Biochemist: Which surface of the target does the binder cover?

Structural biologist: Mainly a group of strands and the loops beside them, on a bacterial IclR-ED domain-containing protein. The binder is a nanobody, numbered sequentially along its chain. All structures and outcomes here are computed, with binding judged from predicted interfaces rather than measured.

Biochemist: The target sequence is: MKLSYIEDLIDDHGQITLGYMSPVGCVAIANDESNSLAMLKQRPGESLQQLLERLDCAIASAVEDGEYLDEINPH

The starting nanobody is: QVQLQESGGGTVQPGGSLKLSCSAAPERTSSINVMGWFRQAPGQEREFVAGILLAFSLKYYADSVKGRFTISRDNAMNAVYLQMNSVKAEDTAVYYCAASKRVNPKLPEEDADYWGQGTQVTVSS

The predicted pose of the binder on its target:
């Protein structure tokens, strides 16, 4: 398993946060010093490893395409 | 309704320090996910200063205050603090506490559901 966007984010003084947030459930959040890059919610049947891999892809979408995924806040 | 009350404003010399406090009324605090600080100088738009996602104590700062200001929270209460160090003349503003029900690690102004009345900070030599 290679998490290269997560590695690059942390090397650039960013953060990832993985934990339980009531009532949402398990979440994965990535931010740099200035921006939220991704806010994911663990899916039914999704392993923690799969969630982290999906977070890596979500960071890639933010930095490469300017697309910021937010699965936590309702519209 | 959540009520926010700021305190700690005042006059401070350049290079000095000041600590601001904001408390939220307990009846509504469980629905608040983010708290933070904005400021508005005369003739300027209100700007974000610092925010904290309460569930993880995840902190964010505007570039202009990084390394000088620290946001923190009281673990037992929905209260947040802004420690202002190495203050500069450009830090002179009315500082507003804000709170949001949305889970957004950076507190966008449009996400702020509740606002305090503001507290004046004046940096003067």

The first step is Phe56Met + Lys106Ser. What do those binder residues touch?

Structural biologist: Phe56, in CDR2, lies against the target's Thr17, Gly19, Tyr20, Met21 and Val27. Lys106, in CDR3, grazes target Ser34 and Asn35. The pair is expected to hurt, and the variant has no reliable placement. Losing the flat ring may matter, but the mutations cannot be separated.

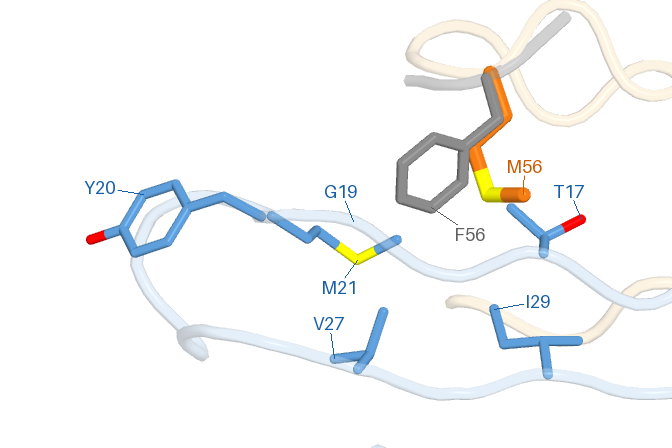
Phe56Met, overlaid on the earlier pose near Gly19, Tyr20 and Met21, with the old side chain gray, the new one orange and target residues blue. Dashes in these pictures mark polar contacts in a single prediction; the text goes by what most predictions agree on, which may be fewer bonds.

Biochemist: What about Leu58Gln + Lys106Phe, again from the start?

Structural biologist: Leu58, in CDR2, brushes target Gln15, Thr17 and Asn31, while Lys106 skims the neighboring loop. Predicted affinity increases greatly, so this becomes the incumbent, the design subsequent steps build on. Gln58 stays peripheral, but Phe106 settles against target Asn31, Glu33, Ser34 and Asn35. Even a polar loop offers backbone and side-chain carbons for a ring to cover, which may explain the pair's gain.

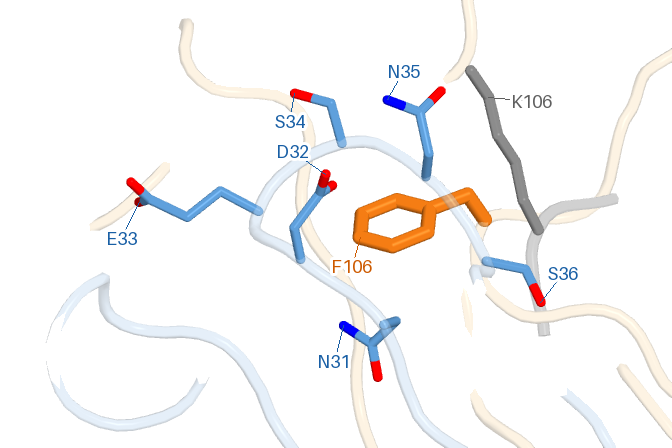
Lys106Phe beside the target loop from Asn31 to Ser36.

Biochemist: And Phe56Leu + Phe106Leu?

Structural biologist: These replace the rings on the target's Gly19 strand and Ser34 loop. The variant is expected to be a weaker binder. Leu56 reaches only Gly19 and Met21, and Leu106 only Ser34 and Asn35. Binder Tyr60 gains a hydrogen bond to target Thr17, but that apparently cannot offset the reduced coverage.

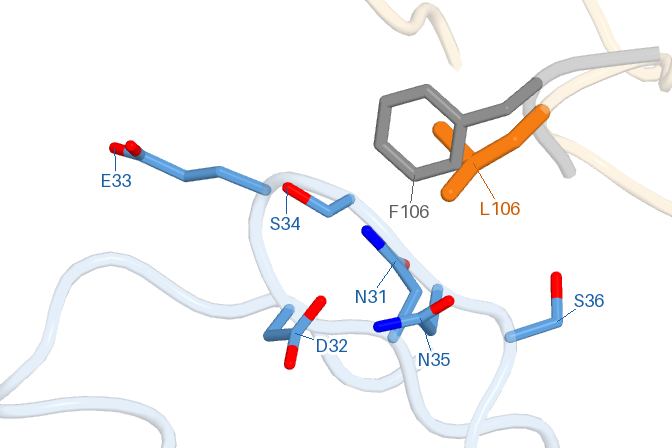
Phe106Leu near target Asn31, Glu33, Ser34 and Asn35.

Biochemist: How does Phe56Gln fare alone?

Structural biologist: It removes the ring spanning target Thr17 to Met21 and Val27, and is computed to be strongly unfavorable. Gln56 touches Thr17 and hydrogen-bonds to the Tyr20 backbone, while binder Ala55 loses Met21. A polar bond seems a poor exchange for broad nonpolar contact.

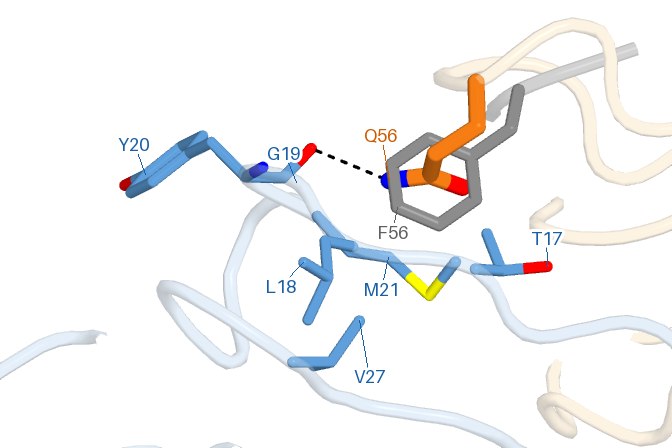
Phe56Gln near target Thr17, Gly19, Tyr20 and Met21.

Biochemist: Next is Gln58Pro + Phe106Lys.

Structural biologist: Gln58 lightly touches target Gln15 and Thr17, and Phe106 covers the Ser34 loop. Predicted affinity decreases sharply, and the binding arrangement becomes uncertain. Restoring lysine gives up the ring, and proline may distort CDR2; either could contribute.

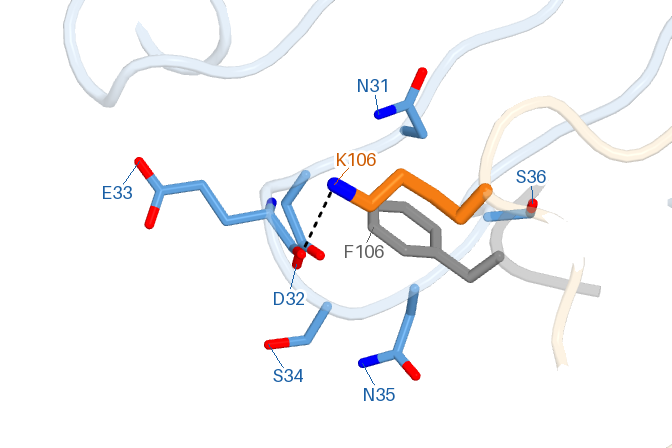
Phe106Lys beside target Asn31, Glu33, Ser34 and Asn35.

Biochemist: What happens with Phe56Leu + Phe106Ile?

Structural biologist: The rings over target Gly19 and Ser34 again give way to aliphatic groups. This is expected to hurt. Leu56 keeps just Gly19 and Met21, while Ile106 meets Asn31 and Ser34 but misses Glu33 and Asn35. Being hydrophobic is apparently not enough without the right size and shape.

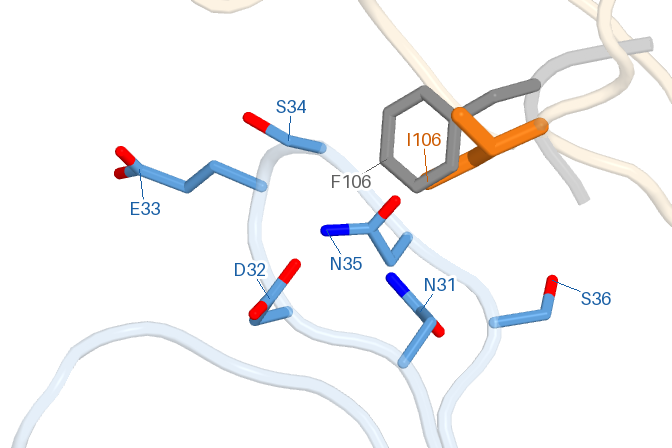
Phe106Ile near target Asn31, Glu33, Ser34 and Asn35.

Biochemist: And Ser57Ala + Asn104Gln?

Structural biologist: Ser57, in CDR2, has no consistent target contact, and Asn104, in CDR3, grazes target Met39 and Asn73. The pair is expected to help and joins the incumbent. Ala57 still makes no steady contact, but Gln104 and binder Pro105 now rest on Met39, and binder Gln58 hydrogen-bonds to target Thr17. Glutamine's extra methylene may supply useful reach, though an indirect effect of alanine remains possible.

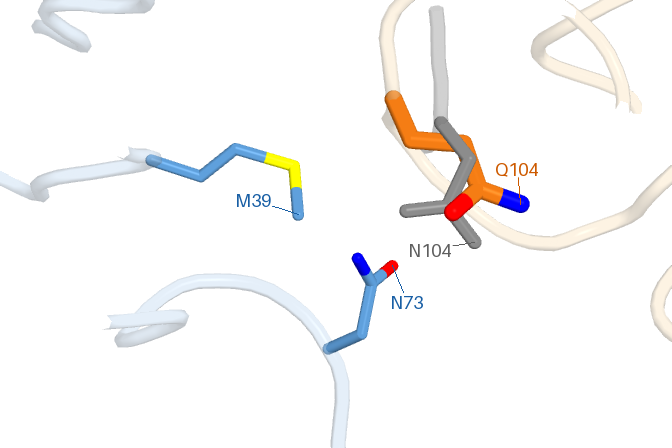
Asn104Gln near target Met39 and Asn73.

Biochemist: What does Phe56Leu do by itself on this incumbent?

Structural biologist: Phe56 still spans the patch around target Gly19. The mutation is computed to be unfavorable. Leu56 retains Thr17, Gly19 and Met21 but loses Tyr20 and Val27. Glycine has no side chain, so it probably leaves a flat floor that a ring covers better than a branched group does.

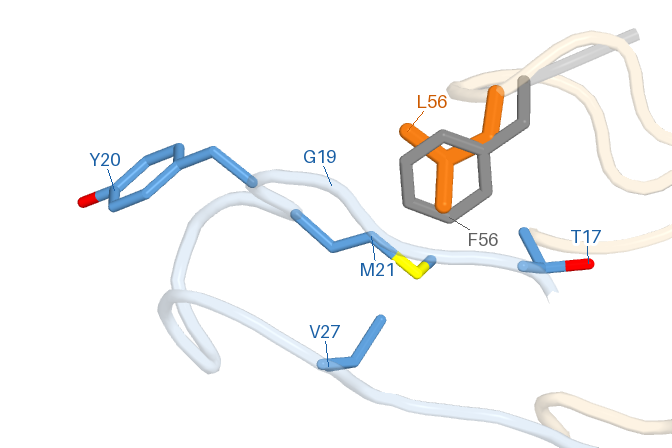
Phe56Leu among target Thr17, Gly19, Tyr20, Met21 and Val27.

Biochemist: What about Thr29Ala, in CDR1?

Structural biologist: Binder Thr29 has no lasting contact with the target. Predicted affinity is essentially unchanged, and the incumbent stays. Alanine makes none either, as expected for a position outside the interface.

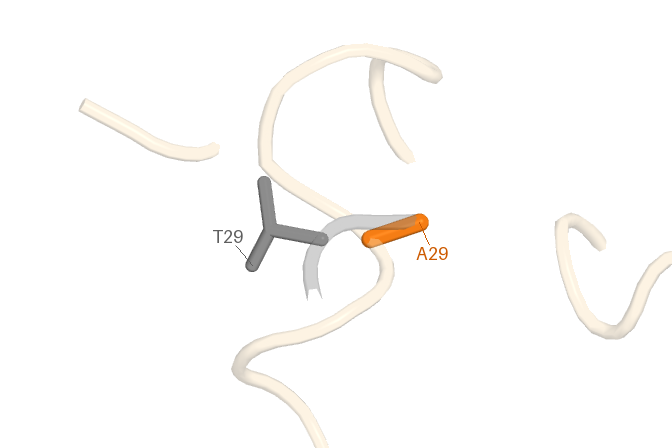
Thr29Ala, with no target residue close enough to draw.

Biochemist: Then Gln58Lys + Gln104Ser?

Structural biologist: Gln58 hydrogen-bonds to target Thr17, and Gln104 leans on Met39. The pair is computed to be about neutral and is not kept. Lys58 bonds to Gln15 instead, and Ser104 just brushes Ser36 and Met39. Binder Tyr60 loses Asn31. In the binder's framework, Lys66 loses its salt bridge to target Glu33, but Asp63 also escapes that residue's like charge, so losses and gains may cancel.

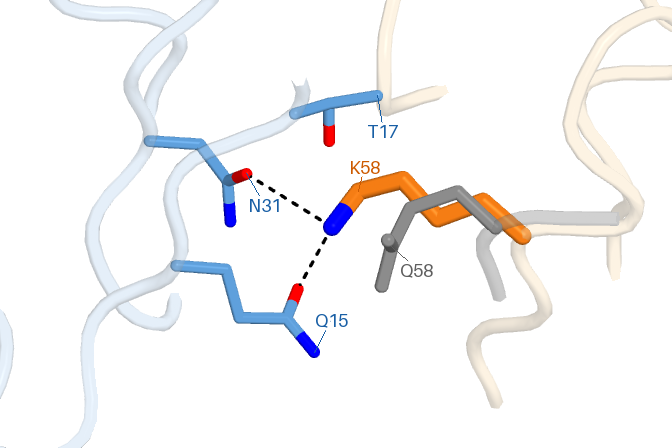
Gln58Lys near target Gln15, Thr17 and Asn31.

Biochemist: How about Asn33Asp + Tyr60Asp?

Structural biologist: Binder Asn33, in CDR1, skims target Met21, and Tyr60, in CDR2, rests against Asn31. The result is expected to be a weaker binder. Asp33 sits more firmly on Met21 and Gln58 bonds to Gln15 and Asn31, but Asp60 has no steady contact, and the Lys66 salt bridge disappears. Losing the ring or adding negative charge near an acidic target could be responsible.

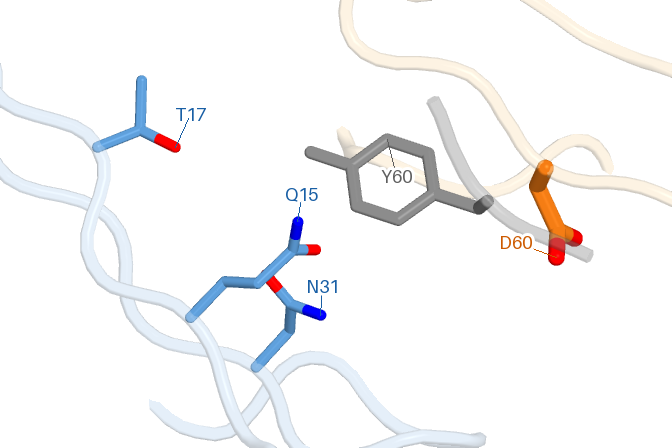
Tyr60Asp near target Gln15, Thr17 and Asn31.

Biochemist: And Gln58His?

Structural biologist: It replaces the hydrogen-bond partner of target Thr17. Predicted affinity decreases steeply. His58 presses against Gln15 and bonds to it, while the Tyr60 contact with Asn31 and the Lys66 salt bridge vanish. The neutral Lys58 variant loses those too, so the contacts do not explain the size of this drop. Perhaps a rigid ring fits less easily than a flexible chain.

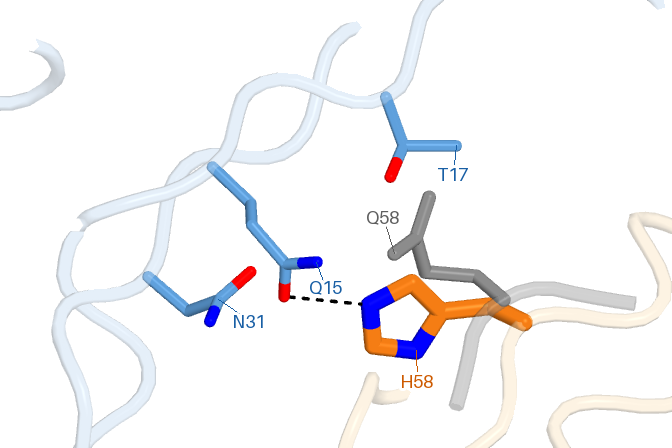
Gln58His near target Gln15, Thr17 and Asn31.

Biochemist: What of Phe56Asn + Phe106Trp?

Structural biologist: Phe56 covers the target's Gly19 patch, and Phe106 its Ser34 loop. The combination is expected to hurt badly, and no dependable complex emerges. Small, polar asparagine probably repeats glutamine's problem at 56, so this says little about tryptophan at 106.

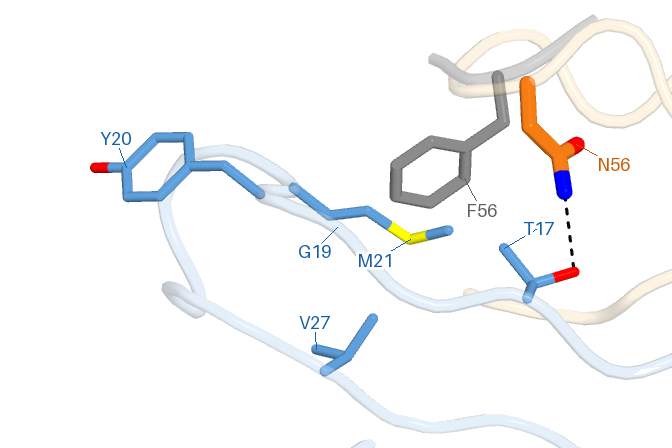
Phe56Asn near target Thr17, Gly19, Tyr20 and Met21.

Biochemist: Next comes Val103Ser + Phe106Ser.

Structural biologist: Val103, in CDR3, nestles against target Met21 and Ile72, and its backbone hydrogen-bonds to Asn73. Phe106 lies along the Ser34 loop. The pair is computed to be highly unfavorable, leaving the binder's position unresolved. Serine could keep the backbone bond, but it probably replaces too little nonpolar surface at one or both sites.

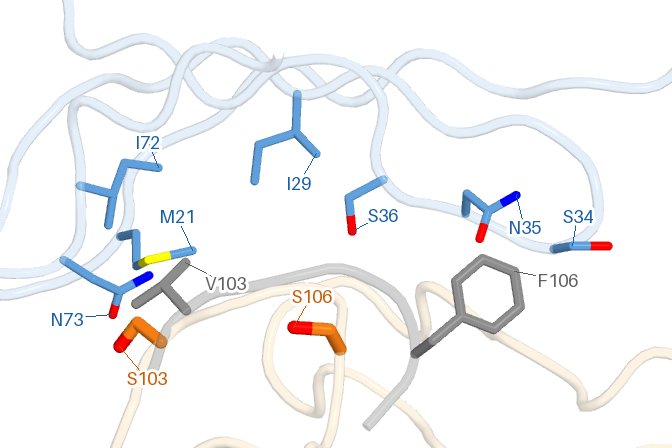
Val103Ser + Phe106Ser near target Met21, Ser34, Asn35, Ile72 and Asn73.

Biochemist: And Ser100Thr?

Structural biologist: Ser100, near the base of CDR3, makes no steady target contact. Predicted affinity increases, and Thr100 enters the incumbent. It makes no steady contact either, so the interface offers no explanation. Its branched side chain might stabilize the loop.

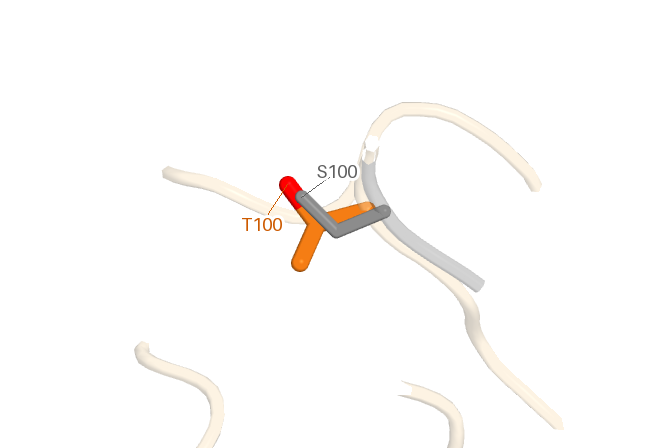
Ser100Thr, with no target residue near enough to show.

Biochemist: What happens with Phe56Tyr + Arg102Pro?

Structural biologist: Phe56 sits on the target's Gly19 patch. Arg102, in CDR3, now forms a salt bridge with target Asp70 and lies against Asn73. This is expected to be a much weaker binder, with no trustworthy placement. Proline removes the charge and constrains the backbone, while tyrosine adds a hydroxyl; either might be disruptive.

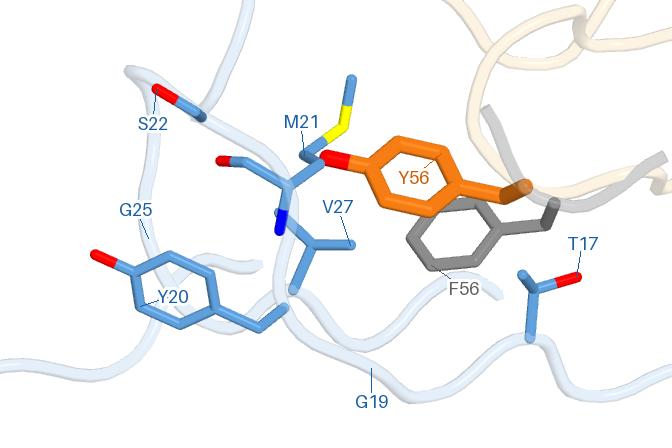
Phe56Tyr, overlaid on the earlier pose near target Gly19, Tyr20, Met21 and Val27.

Biochemist: How does Pro105Asn fare?

Structural biologist: Pro105, in CDR3, fits among target Ile29, Asn31, Ser36 and Met39. The mutation is expected to hurt considerably. Asn105 touches only Asn31, forming a hydrogen bond there, and binder Gln58 loses its bond to Thr17. Proline probably provides both a compact nonpolar fit and a stiffer loop.

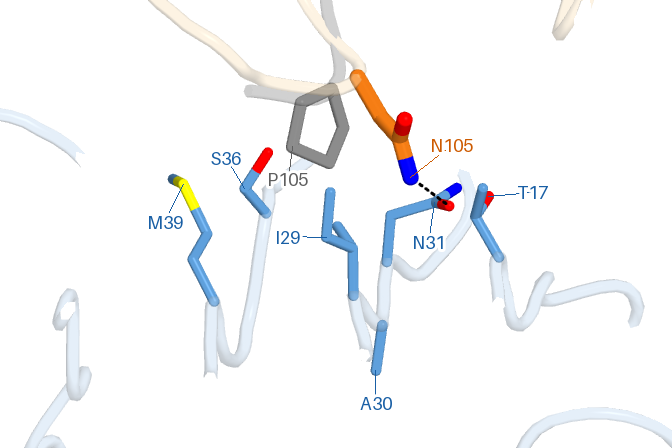
Pro105Asn among target Ile29, Asn31, Ser36 and Met39.

Biochemist: And Phe56Tyr alone?

Structural biologist: It adds just a hydroxyl to the ring lying against target Gly19, Tyr20, Met21 and Val27. Predicted affinity decreases drastically, and the complex cannot be modelled with confidence. The hydroxyl may lack room or a bonding partner. Tyrosine could therefore account for the earlier paired result, leaving Arg102's importance unsettled.

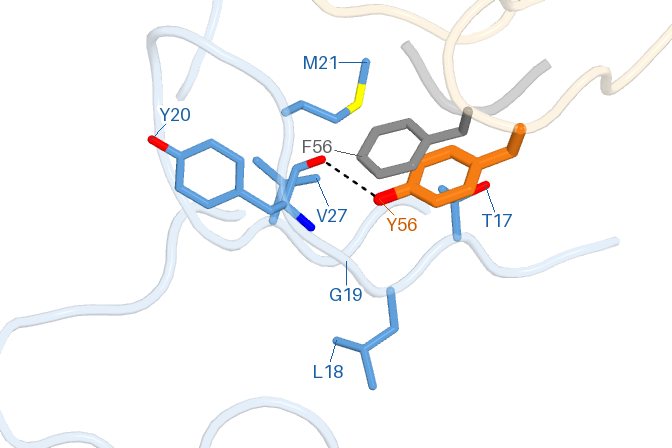
Phe56Tyr near target Thr17, Gly19, Tyr20, Met21 and Val27.

Biochemist: What about Phe56Val + Tyr60Ser?

Structural biologist: Phe56 covers its usual patch, and Tyr60 now touches target Gln15 and Asn31. The pair is computed to be very unfavorable. Val56 reaches only Thr17 and Met21, and Ser60 has no steady partner. Binder Ala55 loses Met21, and Lys59 loses its backbone bond to Gln15. Shrinking both side chains probably leaves CDR2 poorly seated.

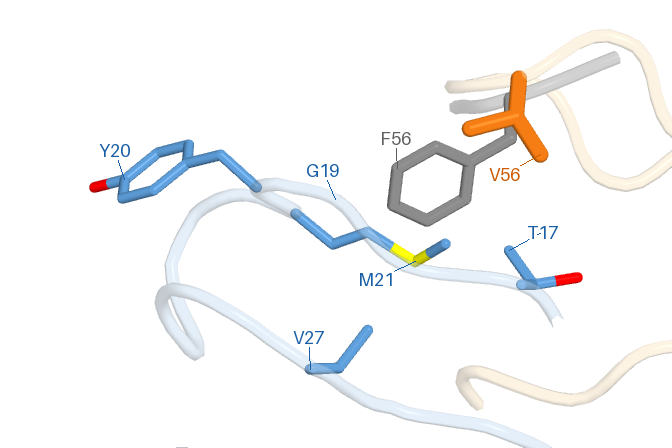
Phe56Val near target Thr17, Gly19 and Met21.

Biochemist: Which design comes out best overall?

Structural biologist: The one carrying Ser57Ala + Leu58Gln + Ser100Thr + Asn104Gln + Lys106Phe. Its interface is confidently predicted, and it is expected to be a much stronger binder than the start.

Its sequence is: QVQLQESGGGTVQPGGSLKLSCSAAPERTSSINVMGWFRQAPGQEREFVAGILLAFAQKYYADSVKGRFTISRDNAMNAVYLQMNSVKAEDTAVYYCAATKRVQPFLPEEDADYWGQGTQVTVSS

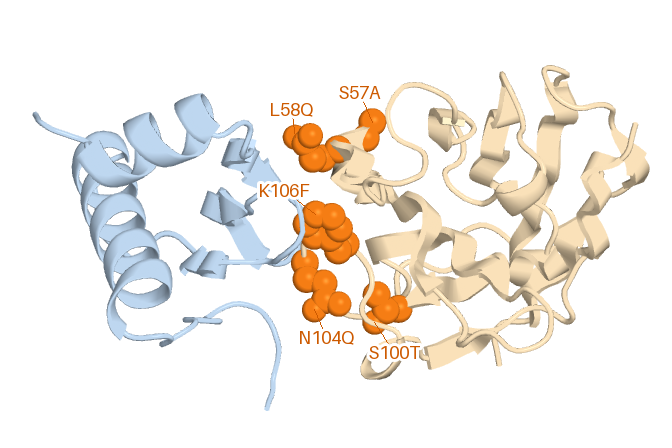
The final complex, with the target pale blue, the binder pale orange and side chains that differ from the start as orange spheres.

Biochemist: So what does this target want from a binder?

Structural biologist: The predictions favor phenylalanine at binder position 56, over the target's Gly19 patch, and proline at 105, against Ile29 and Met39. Single mutations support both. They also favor phenylalanine at 106 along the Ser34 loop, a small hydrophobic residue at 103 against Met21 and Ile72, and tyrosine at 60 near Gln15 and Asn31, although that evidence comes from pairs.

Around these, position 58 seems to suit a flexible hydrogen-bonding side chain, 104 looks more tolerant, and threonine is favored over serine at 100. Arg102 and Lys66 complement target Asp70 and Glu33, but neither is shown to be essential. The predictions argue against histidine at 58, against smaller, polar or hydroxyl-bearing replacements at 56, and against trading a snug nonpolar contact for a lone hydrogen bond.